# Mutating an antibody Fv against UPF0235 protein E6H02_09830

The target was UPF0235 protein E6H02_09830, from the Terrabacteria group.

Target sequence: MKLLTGRMRVSVHVTPRARRAGIDRVEHNRFRVAVTAPPREGLANKAVVELLAEYFHVPRSRVRIIRGQAGRRKIVEISE

Starting Fv, numbered sequentially along each chain: VH: QVQLQESGAELVRPGASVKLSCKASGYTFTFYYMNWVKQRPGQGLEWIGNIDPKDGETNYNQKFKDKATLTVDKSSNTAYIQLSSPTSEDSAVYYCTRPGPELSYWGQGTTLTVSA VL: DIQLTQSPALMSASPGEKVTMTCSASSSVYFMYWYQQKPRSSPKPWIYLTSNLVSGVPARFSGSGSGTSYSLTISSMEAEDAATYYCQQSKSGRLTFGGGTKLELK

The predicted pose of the binder on its target:
Amino acid sequence: MKLLTGRMRVSVHVTPRARRAGIDRVEHNRFRVAVTAPPREGLANKAVVELLAEYFHVPRSRVRIIRGQAGRRKIVEISE
Amino acid sequence: QVQLQESGAELVRPGASVKLSCKASGYTFTFYYMNWVKQRPGQGLEWIGNIDPKDGETNYNQKFKDKATLTVDKSSNTAYIQLSSPTSEDSAVYYCTRPGPELSYWGQGTTLTVSA
Amino acid sequence: DIQLTQSPALMSASPGEKVTMTCSASSSVYFMYWYQQKPRSSPKPWIYLTSNLVSGVPARFSGSGSGTSYSLTISSMEAEDAATYYCQQSKSGRLTFGGGTKLELK
């Protein structure tokens, strides 16, 4: 997947409290993300942002959850 | 399509500051870190540091913080490394590299020779 | 910064032998990357995100691991596989490389 336009949105299905962190791309713009953090007080969300930033090799500021902050299914924007 | 084109080989005398370049094309330059890596003859790979091309913020390997200065020119999609007060220890190949999720792109390397 | 220790530093294998080399991190990382380098050539990306082969890399290569322990395996050595292999991590945007494993054809 290329970020030639400098912006993309991906859907993410999150599994909190996983034994190990992990990320799988299931389609071009769809990811399954496992985090060890619990699903409370933004801890899982912070872990999702960190893992996606690592996956894409971008500064964390490029990664933002734009929808689904409270749920397991999220839309994440990776942009300039 | 993604290309990192580095500047040509340099031969310098000790102490003569030198600036190497890496011109990026085929992707959004400001989106990814640009990294620099040093390899001395017969030696392994050393990370020098990186730069966020959007705002110019840098992260350095502590070993290189007083040796290397990383900059970018966003208008030309070019990253630079400047080496201060070169010595024979700075003779190496210098690579620029832009990591990505499925492929890291590397420049062809610039050989710097610091003659005694 | 996270130190990566590759083992062994030097090894040899005959054609057809299974080869395994390791990369140990001083603290946990999310992903490991591997590069192949031959003399007088730049490093080539070989394995990304721990276990994915870069396009064009032969299927006899595999990568595995998690946490602090990672490996690169060649199921059946071929002459063209003789090279130096480097592991690399990038946690928190800071790269470090292993010292390399030089693999020679026996």
């Amino acid at each position: 997947m290329k970020l030639l336009t400098g912006r993309m949105r991906v859907s993410v299905h999150v599994t909190p409290r996983a034994r190990r962190a992990g990320i799988d791309r299931v389609e071009h713009n769809r990811f399954r993300v496992a985090v060890t953090a619990p699903p409370r007080e933004g801890l899982a969300n912070k872990a999702v942002v960190e893992l996606l930033a690592e996956y894409f090799h971008v500064p964390r500021s490029r990664v933002r959850i734009i929808r689904g902050q409270a749920g397991r299914r999220k839309i994440v924007e990776i942009s300039e | 399509q993604v290309q990192l084109q580095e500047s040509g080989a340099e031969l310098v005398r000790p102490g003569a500051s030198v600036k190497l370049s890496c011109k990026a094309s085929g992707y959004t330059f400001t989106f990814y870190y640009m990294n620099w890596v040093k390899q001395r003859p017969g030696q392994g790979l050393e990370w020098i540091g990186n730069i966020d091309p959007k705002d110019g913020e840098t992260n350095y390997n502590q070993k290189f913080k007083d040796k290397a200065t990383l900059t970018v020119d966003k208008s030309s999609n070019t990253a630079y490394i400047q080496l201060s007060s070169p010595t024979s220890e700075d003779s190496a190949v210098y690579y620029c590299t832009r990591p990505g999720p499925e492929l890291s792109y590397w420049g062809q390397g610039t050989t710097l020779t610091v003659s005694a | 910064d996270i130190q990566l220790t590759q083992s062994p530093a030097l090894m040899s294998a005959s054609p057809g032998e299974k080869v395994t080399m390791t990369c140990s991190a001083s603290s946990s990382v999310y992903f490991m990357y591997w590069y192949q380098q031959k003399p007088r050539s730049s490093p080539k990306p070989w394995i990304y995100l721990t276990s994915n082969l870069v396009s064009g890399v032969p299927a006899r290569f595999s990568g595995s691991g998690s946490g602090t322990s990672y490996s690169l395996t060649i199921s059946s050595m071929e002459a063209e596989d003789a090279a130096t292999y480097y592991c690399q991590q990038s946690k928190s945007g800071r790269l470090t490389f292993g010292g390399g494993t030089k693999l020679e054809l026996k």

All structures and binding outcomes here were computed, and none was measured.

## Step 1

As a result of heavy-chain D55K and G100Y, predicted affinity rose. Heavy-chain position 55, in CDR-H2, had no stable target contact before or after its charge reversal. In CDR-H3, the glycine had grazed target Phe56 and His57, and the tyrosine grazed Tyr55 and Phe56. Nearby, heavy-chain Tyr32 settled against target Phe56, and heavy-chain Tyr33 gained a backbone-to-backbone hydrogen bond with target His57. The benefit may therefore have been indirect. Both mutations entered the parent, the best design so far.

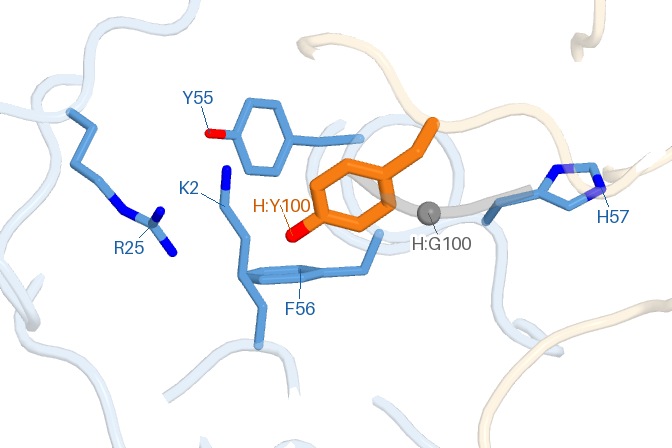
Heavy-chain G100Y, with the old residue gray, the new one orange and target residues, including Tyr55, Phe56 and His57, blue. The close-ups each come from a single predicted structure, whose polar contacts are dashed; a bond that most other predictions lack is treated as absent in the text.

## Step 2

When heavy-chain Y100Q and light-chain L95A were introduced, modelled binding weakened. The glutamine brushed target Met1, Leu3 and His57 instead of the aromatic Tyr55 and Phe56, while the small CDR-L3 alanine lost the leucine's faint contact with target His57. Heavy-chain Tyr33 also lost its backbone bond and packing with that histidine, which may have mattered more. The parent was kept.

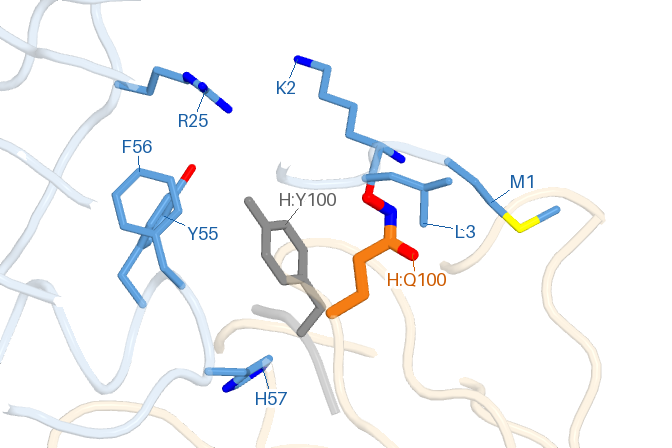
Heavy-chain Y100Q with target Met1, Leu3, Tyr55, Phe56 and His57.

## Step 3

Heavy-chain F31H, D52N and Y100S sharply weakened predicted binding. The CDR-H1 histidine kept the backbone hydrogen bond to target Arg62, and the serine's backbone bonded to target His57. The neutral asparagine in CDR-H2, however, could not keep the aspartate's salt bridge to Arg62, and heavy-chain Thr30 lost its bonds to target Arg62 and Glu80. Damage to this polar network was a plausible cause. None of the mutations was retained.

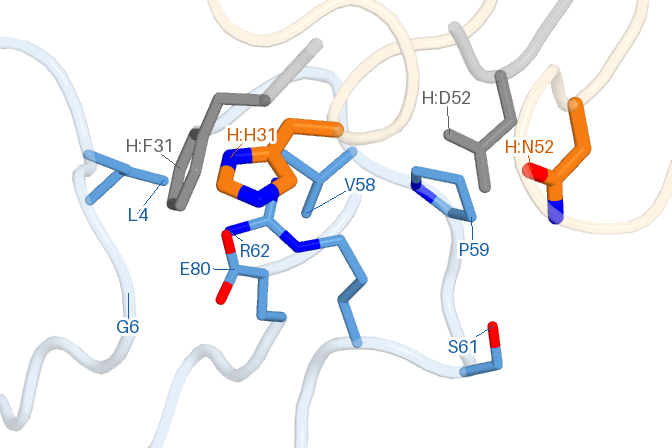
Heavy-chain F31H and D52N with target Pro59, Arg62 and Glu80.

## Step 4

Here is what heavy-chain Y27F and N35F with light-chain S90A did: they lowered predicted affinity. Heavy-chain Phe27 lost only a glancing contact with target Leu3. The other mutations each removed a hydrogen bond, from heavy-chain Asn35 to target His57 and from light-chain Ser90 to target Glu54. The alanine rested against Glu54, but nonpolar side chains probably served these polar partners less well. The parent stood.

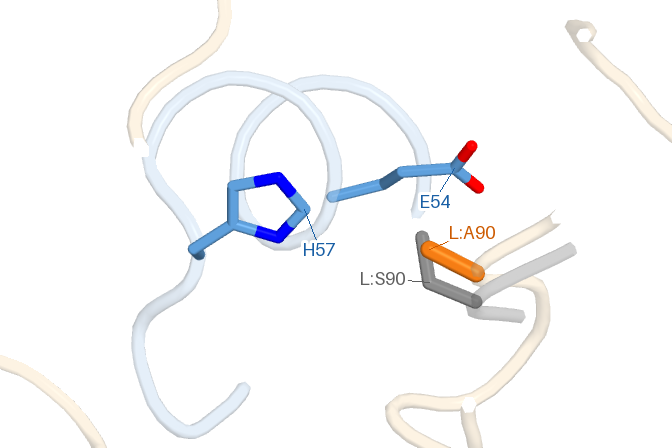
Light-chain S90A with target Glu54 and His57.

## Step 5

The bottom line on heavy-chain N35L and P99T was much poorer predicted binding. Both original residues had engaged target His57, the asparagine by a hydrogen bond and the CDR-H3 proline by packing, and neither replacement held a lasting contact. The backbone bond from heavy-chain Tyr33 to the same histidine also disappeared, suggesting that His57 was an important anchor. Both mutations were dropped.

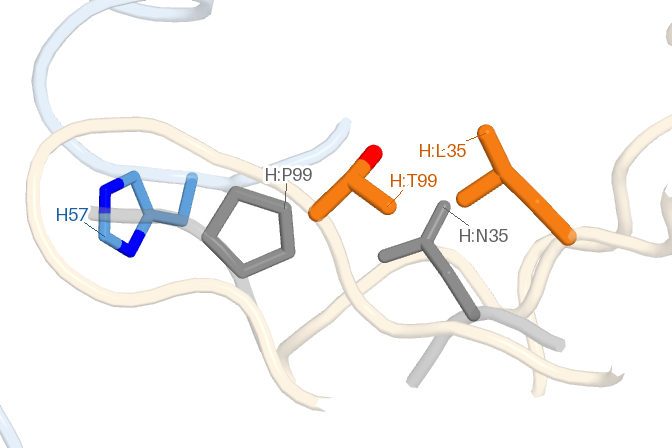
Heavy-chain P99T and N35L with target His57.

## Step 6

As a result of heavy-chain G26R, Y27I and K54R, predicted affinity was neither gained nor lost. The CDR-H1 mutations removed only marginal contacts with target Leu3. Heavy-chain Arg54 kept the lysine's packing against target Glu80 and bonded to its backbone, but also lay against the like-charged target Arg62. Heavy-chain Thr30 lost its own bond to Glu80, so gains and costs may have cancelled. The parent was unchanged.

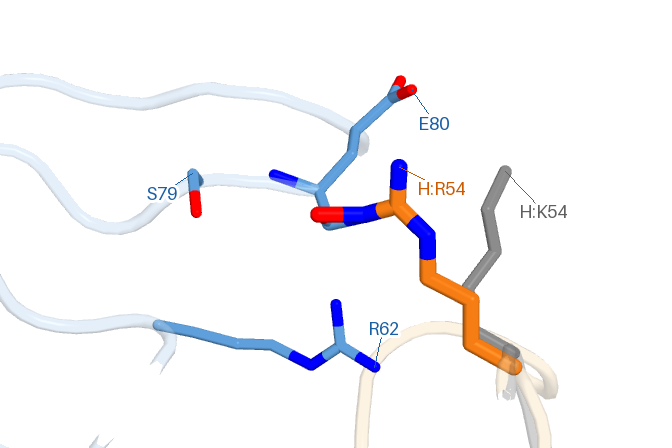
Heavy-chain K54R with target Arg62, Ser79 and Glu80.

## Step 7

When heavy-chain Y32R and P101Y and light-chain L95Y were introduced, computed binding fell steeply. Heavy-chain Arg32 exchanged aromatic packing on target Phe56 for a bond to its backbone. Heavy-chain Tyr101 lay against target Lys2, Leu3, Met8 and Phe56, giving up the proline's contact with Tyr55. Light-chain Tyr95 and heavy-chain Tyr33 both lost hold of target His57. The larger side chains may have unseated the loops, and the variant was discarded.

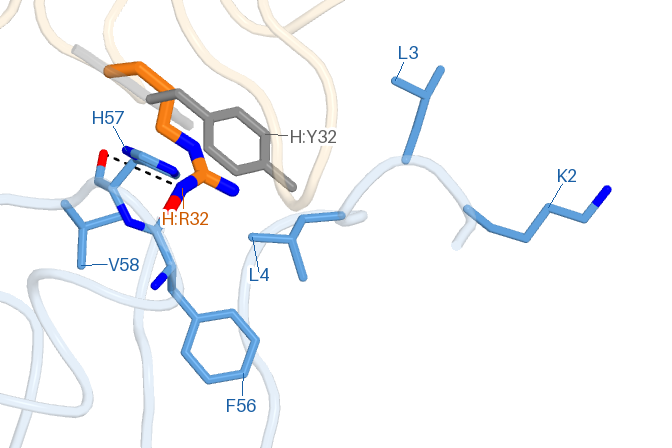
Heavy-chain Y32R with target Phe56, His57 and Val58.

## Step 8

Heavy-chain T28S and light-chain S90K improved predicted binding. Heavy-chain position 28 stayed at the fringe, skimming target Leu3 with either residue. In CDR-L3, the serine had hydrogen-bonded to target Glu54, whereas the lysine packed against that residue and bonded to its backbone. A long, positive side chain plausibly suited this acidic spot on the helix, although no salt bridge appeared and its effect was not isolated. Both mutations were carried forward.

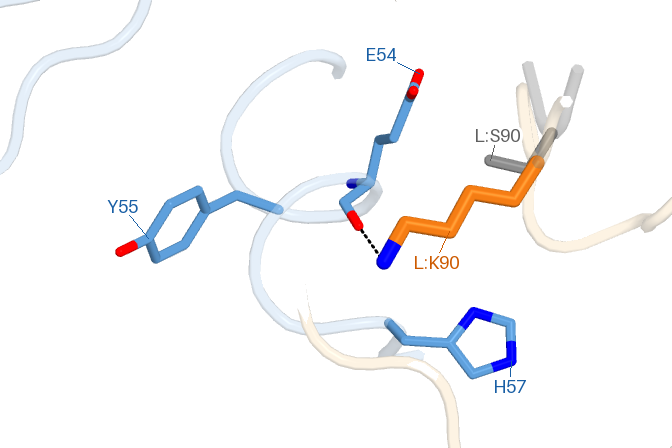
Light-chain S90K with target Glu54, Tyr55 and His57.

## Step 9

Here is what heavy-chain Y33Q and K54E did to the parent: they reduced modelled affinity. The glutamine kept the backbone bond to target His57 and the packing on Pro59, but lost the broad ring's packing on His57 and Val58. The lysine had leaned on target Arg62, while the glutamate sat against target Glu80, bringing negative charges together. Either lost packing or repulsion could have been responsible. Neither mutation was kept.

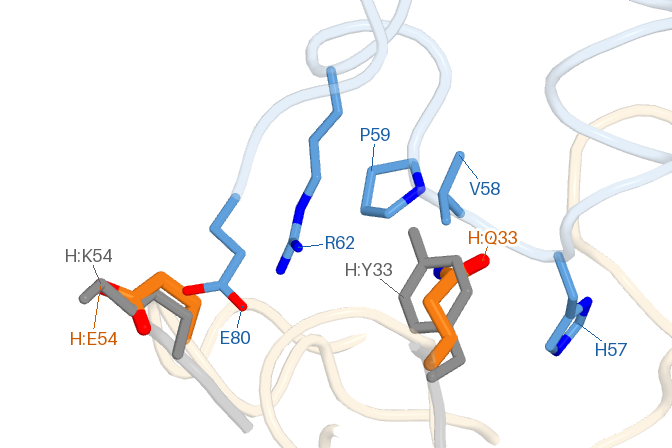
Heavy-chain Y33Q and K54E with target His57, Val58, Pro59, Arg62 and Glu80.

## Step 10

The net result of heavy-chain Y100F and light-chain Y33V was poorer predicted binding. In this parent, heavy-chain Tyr100 hydrogen-bonded to target Arg25, and light-chain Tyr33 to target Glu54. Neither replacement had a hydroxyl: the phenylalanine packed against target Phe56, and the valine made no stable contact. Light-chain Tyr30 also lost its bond to target Glu50, so a looser CDR-L1 may have contributed. The parent remained.

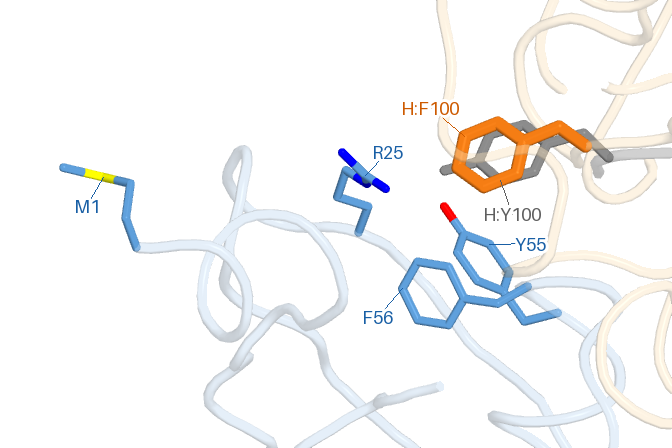
Heavy-chain Y100F with target Arg25, Tyr55 and Phe56.

## Step 11

As a result of heavy-chain Y32T and Y33T, computed affinity declined. Together these CDR-H1 tyrosines had covered target Phe56, His57, Val58 and Pro59. The threonines still reached His57 and Pro59, but the packing against Phe56 and Val58 was gone. Their short, branched side chains probably covered too little of this largely hydrophobic stretch, and they were not retained.

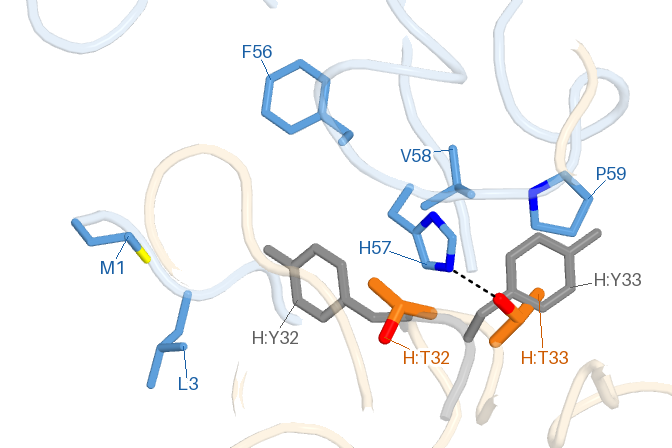
Heavy-chain Y33T and Y32T with target Phe56, His57, Val58 and Pro59.

## Step 12

Once heavy-chain K55D and P101L were introduced, predicted binding became far weaker. The restored aspartate lost the lysine's slight contact with target Arg62, and the leucine only skimmed target Tyr55 and His57, where the proline had packed on Tyr55. The Fv shifted on the target, and heavy-chain Tyr33 lost its backbone bond to target His57. Proline restricts its own backbone, so replacing it may have altered the shape of CDR-H3. The parent was kept.

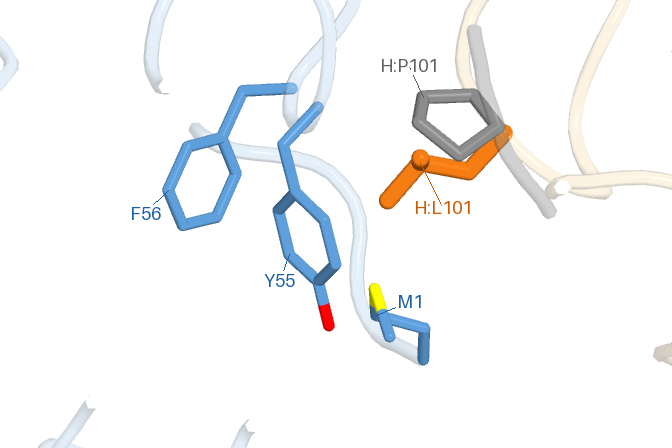
Heavy-chain P101L with target Met1, Tyr55 and Phe56, the parent superposed on the new pose.

## Step 13

Heavy-chain D52E and P101I greatly weakened modelled binding. In the parent, the aspartate had packed on target Pro59 and formed a salt bridge with Arg62, while the proline rested on target Tyr55. The variant could not be placed reliably, so no new contacts were available to explain the result. Keeping the negative charge at heavy-chain position 52 was not enough to sustain this pair, which was dropped.

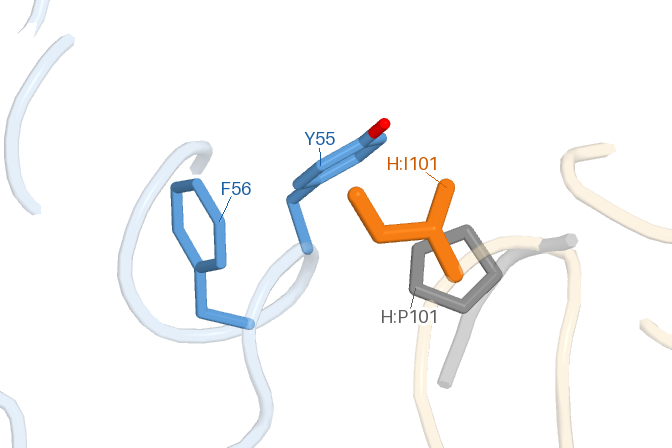
Heavy-chain P101I with target Tyr55 and Phe56, the variant superposed on the parent's pose.

## Step 14

Here is what heavy-chain Y32H and Y100G with light-chain F31L did: they raised predicted affinity. The histidine traded packing on target Phe56 and Val58 for a hydrogen bond to the Phe56 backbone. The glycine gave up the bond to target Arg25. The CDR-L1 leucine kept contact with target Leu51 but released Ala21, Gly22 and Ile23.

These direct changes did not readily explain the gain. Elsewhere, however, heavy-chain Pro101 gained packing on target Phe56, heavy-chain Glu102 on target Tyr55, and light-chain framework Ser66 on target Arg20. Smaller side chains may have let the surrounding residues seat better. All three mutations entered the parent.

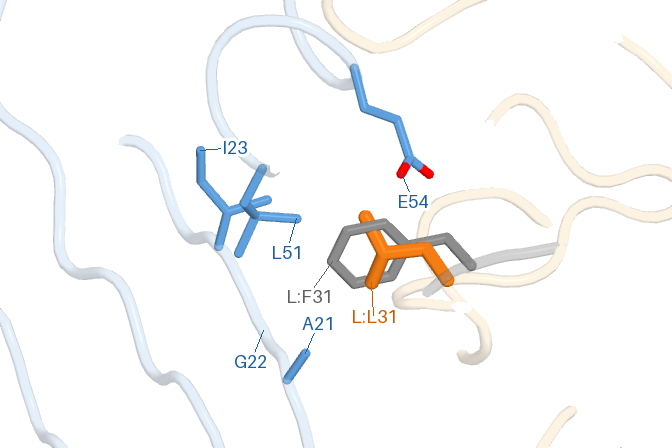
Light-chain F31L with target Ala21, Gly22, Ile23 and Leu51.

## Step 15

The bottom line on heavy-chain F31S with light-chain G93R and L95F was far poorer computed binding. Heavy-chain Phe31 had lain against target Met8, Val58, Ile78 and Glu80, a mostly hydrophobic patch. The serine instead met target Lys2 and Leu3 as the Fv moved. Light-chain Arg93 gained contacts with target Ala53, Glu54, His57 and Val58, and light-chain Phe95 packed on His57. These additions apparently could not offset the displacement of CDR-H1, and the parent stood.

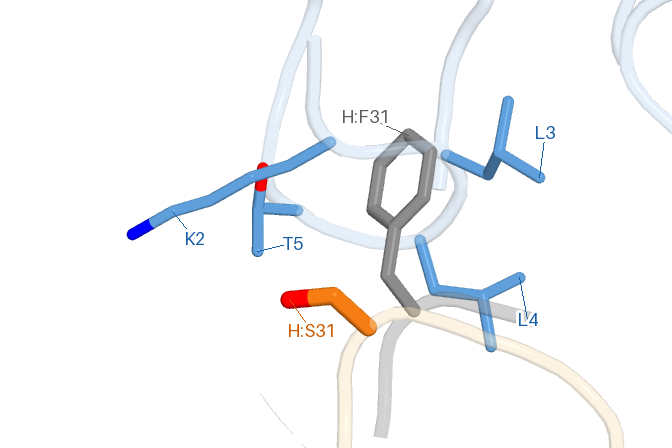
Heavy-chain F31S with target Lys2, Leu3, Leu4 and Thr5, the parent superposed on the new pose.

## Step 16

As a result of heavy-chain Y33V and P101K, predicted affinity dropped sharply. The valine retained only the tyrosine's contact with target Pro59, losing His57 and Val58. The lysine still packed on target Tyr55, and the CDR-H3 backbone formed new bonds to His57. However, heavy-chain Asn35 lost its bond to that histidine, and heavy-chain Glu102 its salt bridge to target Arg25. The rearranged contacts seemed a poor substitute, and neither mutation was kept.

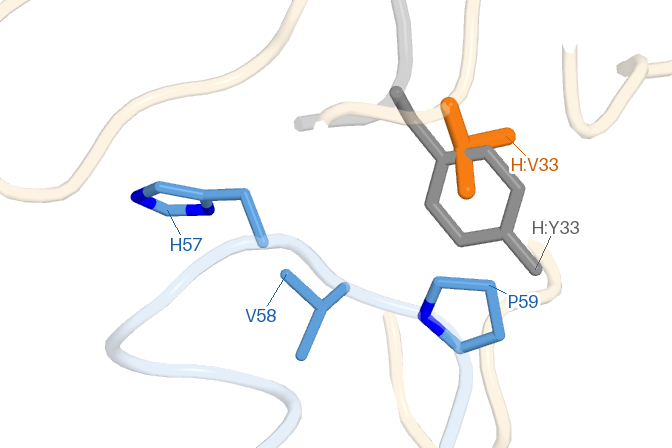
Heavy-chain Y33V with target His57, Val58 and Pro59.

## Step 17

When heavy-chain P101R and light-chain L95I were introduced, modelled binding weakened greatly. The isoleucine lost a faint contact with target His57. The arginine packed against target Met1, Tyr55 and His57, but lost the proline's contact with Phe56 and brought a positive charge close to target Arg25. Neighbouring heavy-chain Glu102 lost both its salt bridge to Arg25 and its hold on Tyr55, which probably contributed. The parent was retained.

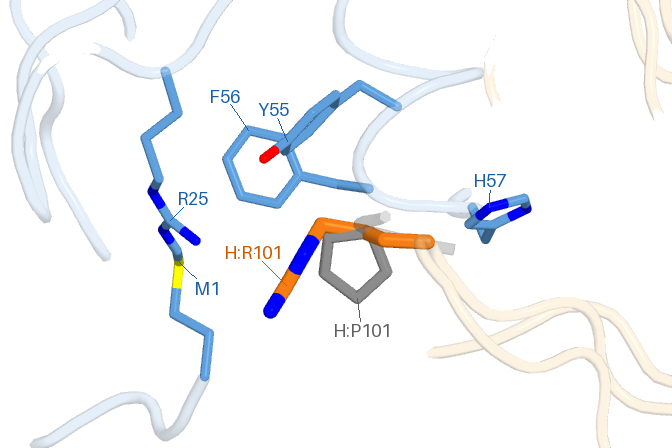
Heavy-chain P101R with target Met1, Arg25, Tyr55, Phe56 and His57.

## The best design and what the predictions favored

The best design came from step 14: VH: QVQLQESGAELVRPGASVKLSCKASGYSFTFHYMNWVKQRPGQGLEWIGNIDPKKGETNYNQKFKDKATLTVDKSSNTAYIQLSSPTSEDSAVYYCTRPGPELSYWGQGTTLTVSA VL: DIQLTQSPALMSASPGEKVTMTCSASSSVYLMYWYQQKPRSSPKPWIYLTSNLVSGVPARFSGSGSGTSYSLTISSMEAEDAATYYCQQKKSGRLTFGGGTKLELK

It carried heavy-chain T28S, Y32H and D55K and light-chain F31L and S90K, with heavy-chain position 100 back at glycine. It was predicted to bind far better than the starting Fv, and its interface was modelled with confidence.

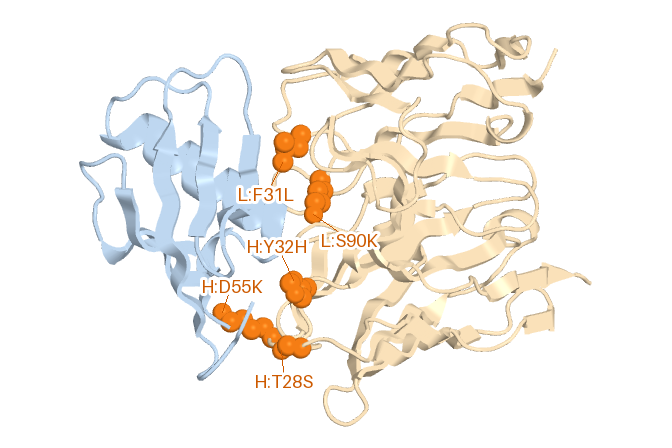
The final complex, with the target pale blue, the binder pale orange and side chains that differ from the start as orange spheres.

Because mutations always came in groups, the preferences at single positions were inferences. At the centre, the predictions favored surrounding target His57 with an aromatic ring at heavy-chain Tyr33, a small hydrogen-bonding side chain at heavy-chain Asn35, and compact heavy-chain Pro99. They also favored hydrophobic heavy-chain Phe31 against target Met8, Val58 and Ile78, and rigid heavy-chain Pro101 against target Tyr55 and Phe56. Acidic heavy-chain Asp52 and Glu102 paired with target Arg62 and Arg25, respectively.

Along the target helix, the favored design met Glu54 with hydrogen bonds from light-chain Tyr33 and Lys90, and Leu51 with aliphatic light-chain Leu31. Heavy-chain position 32 did best with a ring, histidine or tyrosine, while heavy-chain position 100 needed no side chain in the final combination.

The predictions most consistently disfavored replacing heavy-chain Pro101, as every variant without it fared far worse. Other changes to avoid were polar residues at heavy-chain position 31, smaller ones at 33, hydrophobic ones at 35 and substitutions at 52. Variants that replaced light-chain Leu95, or put like charges beside target Arg25 or Glu80, also lost ground. Overall, the predictions favored preserving the contacts around target His57 and the two salt bridges over adding new contacts at their expense.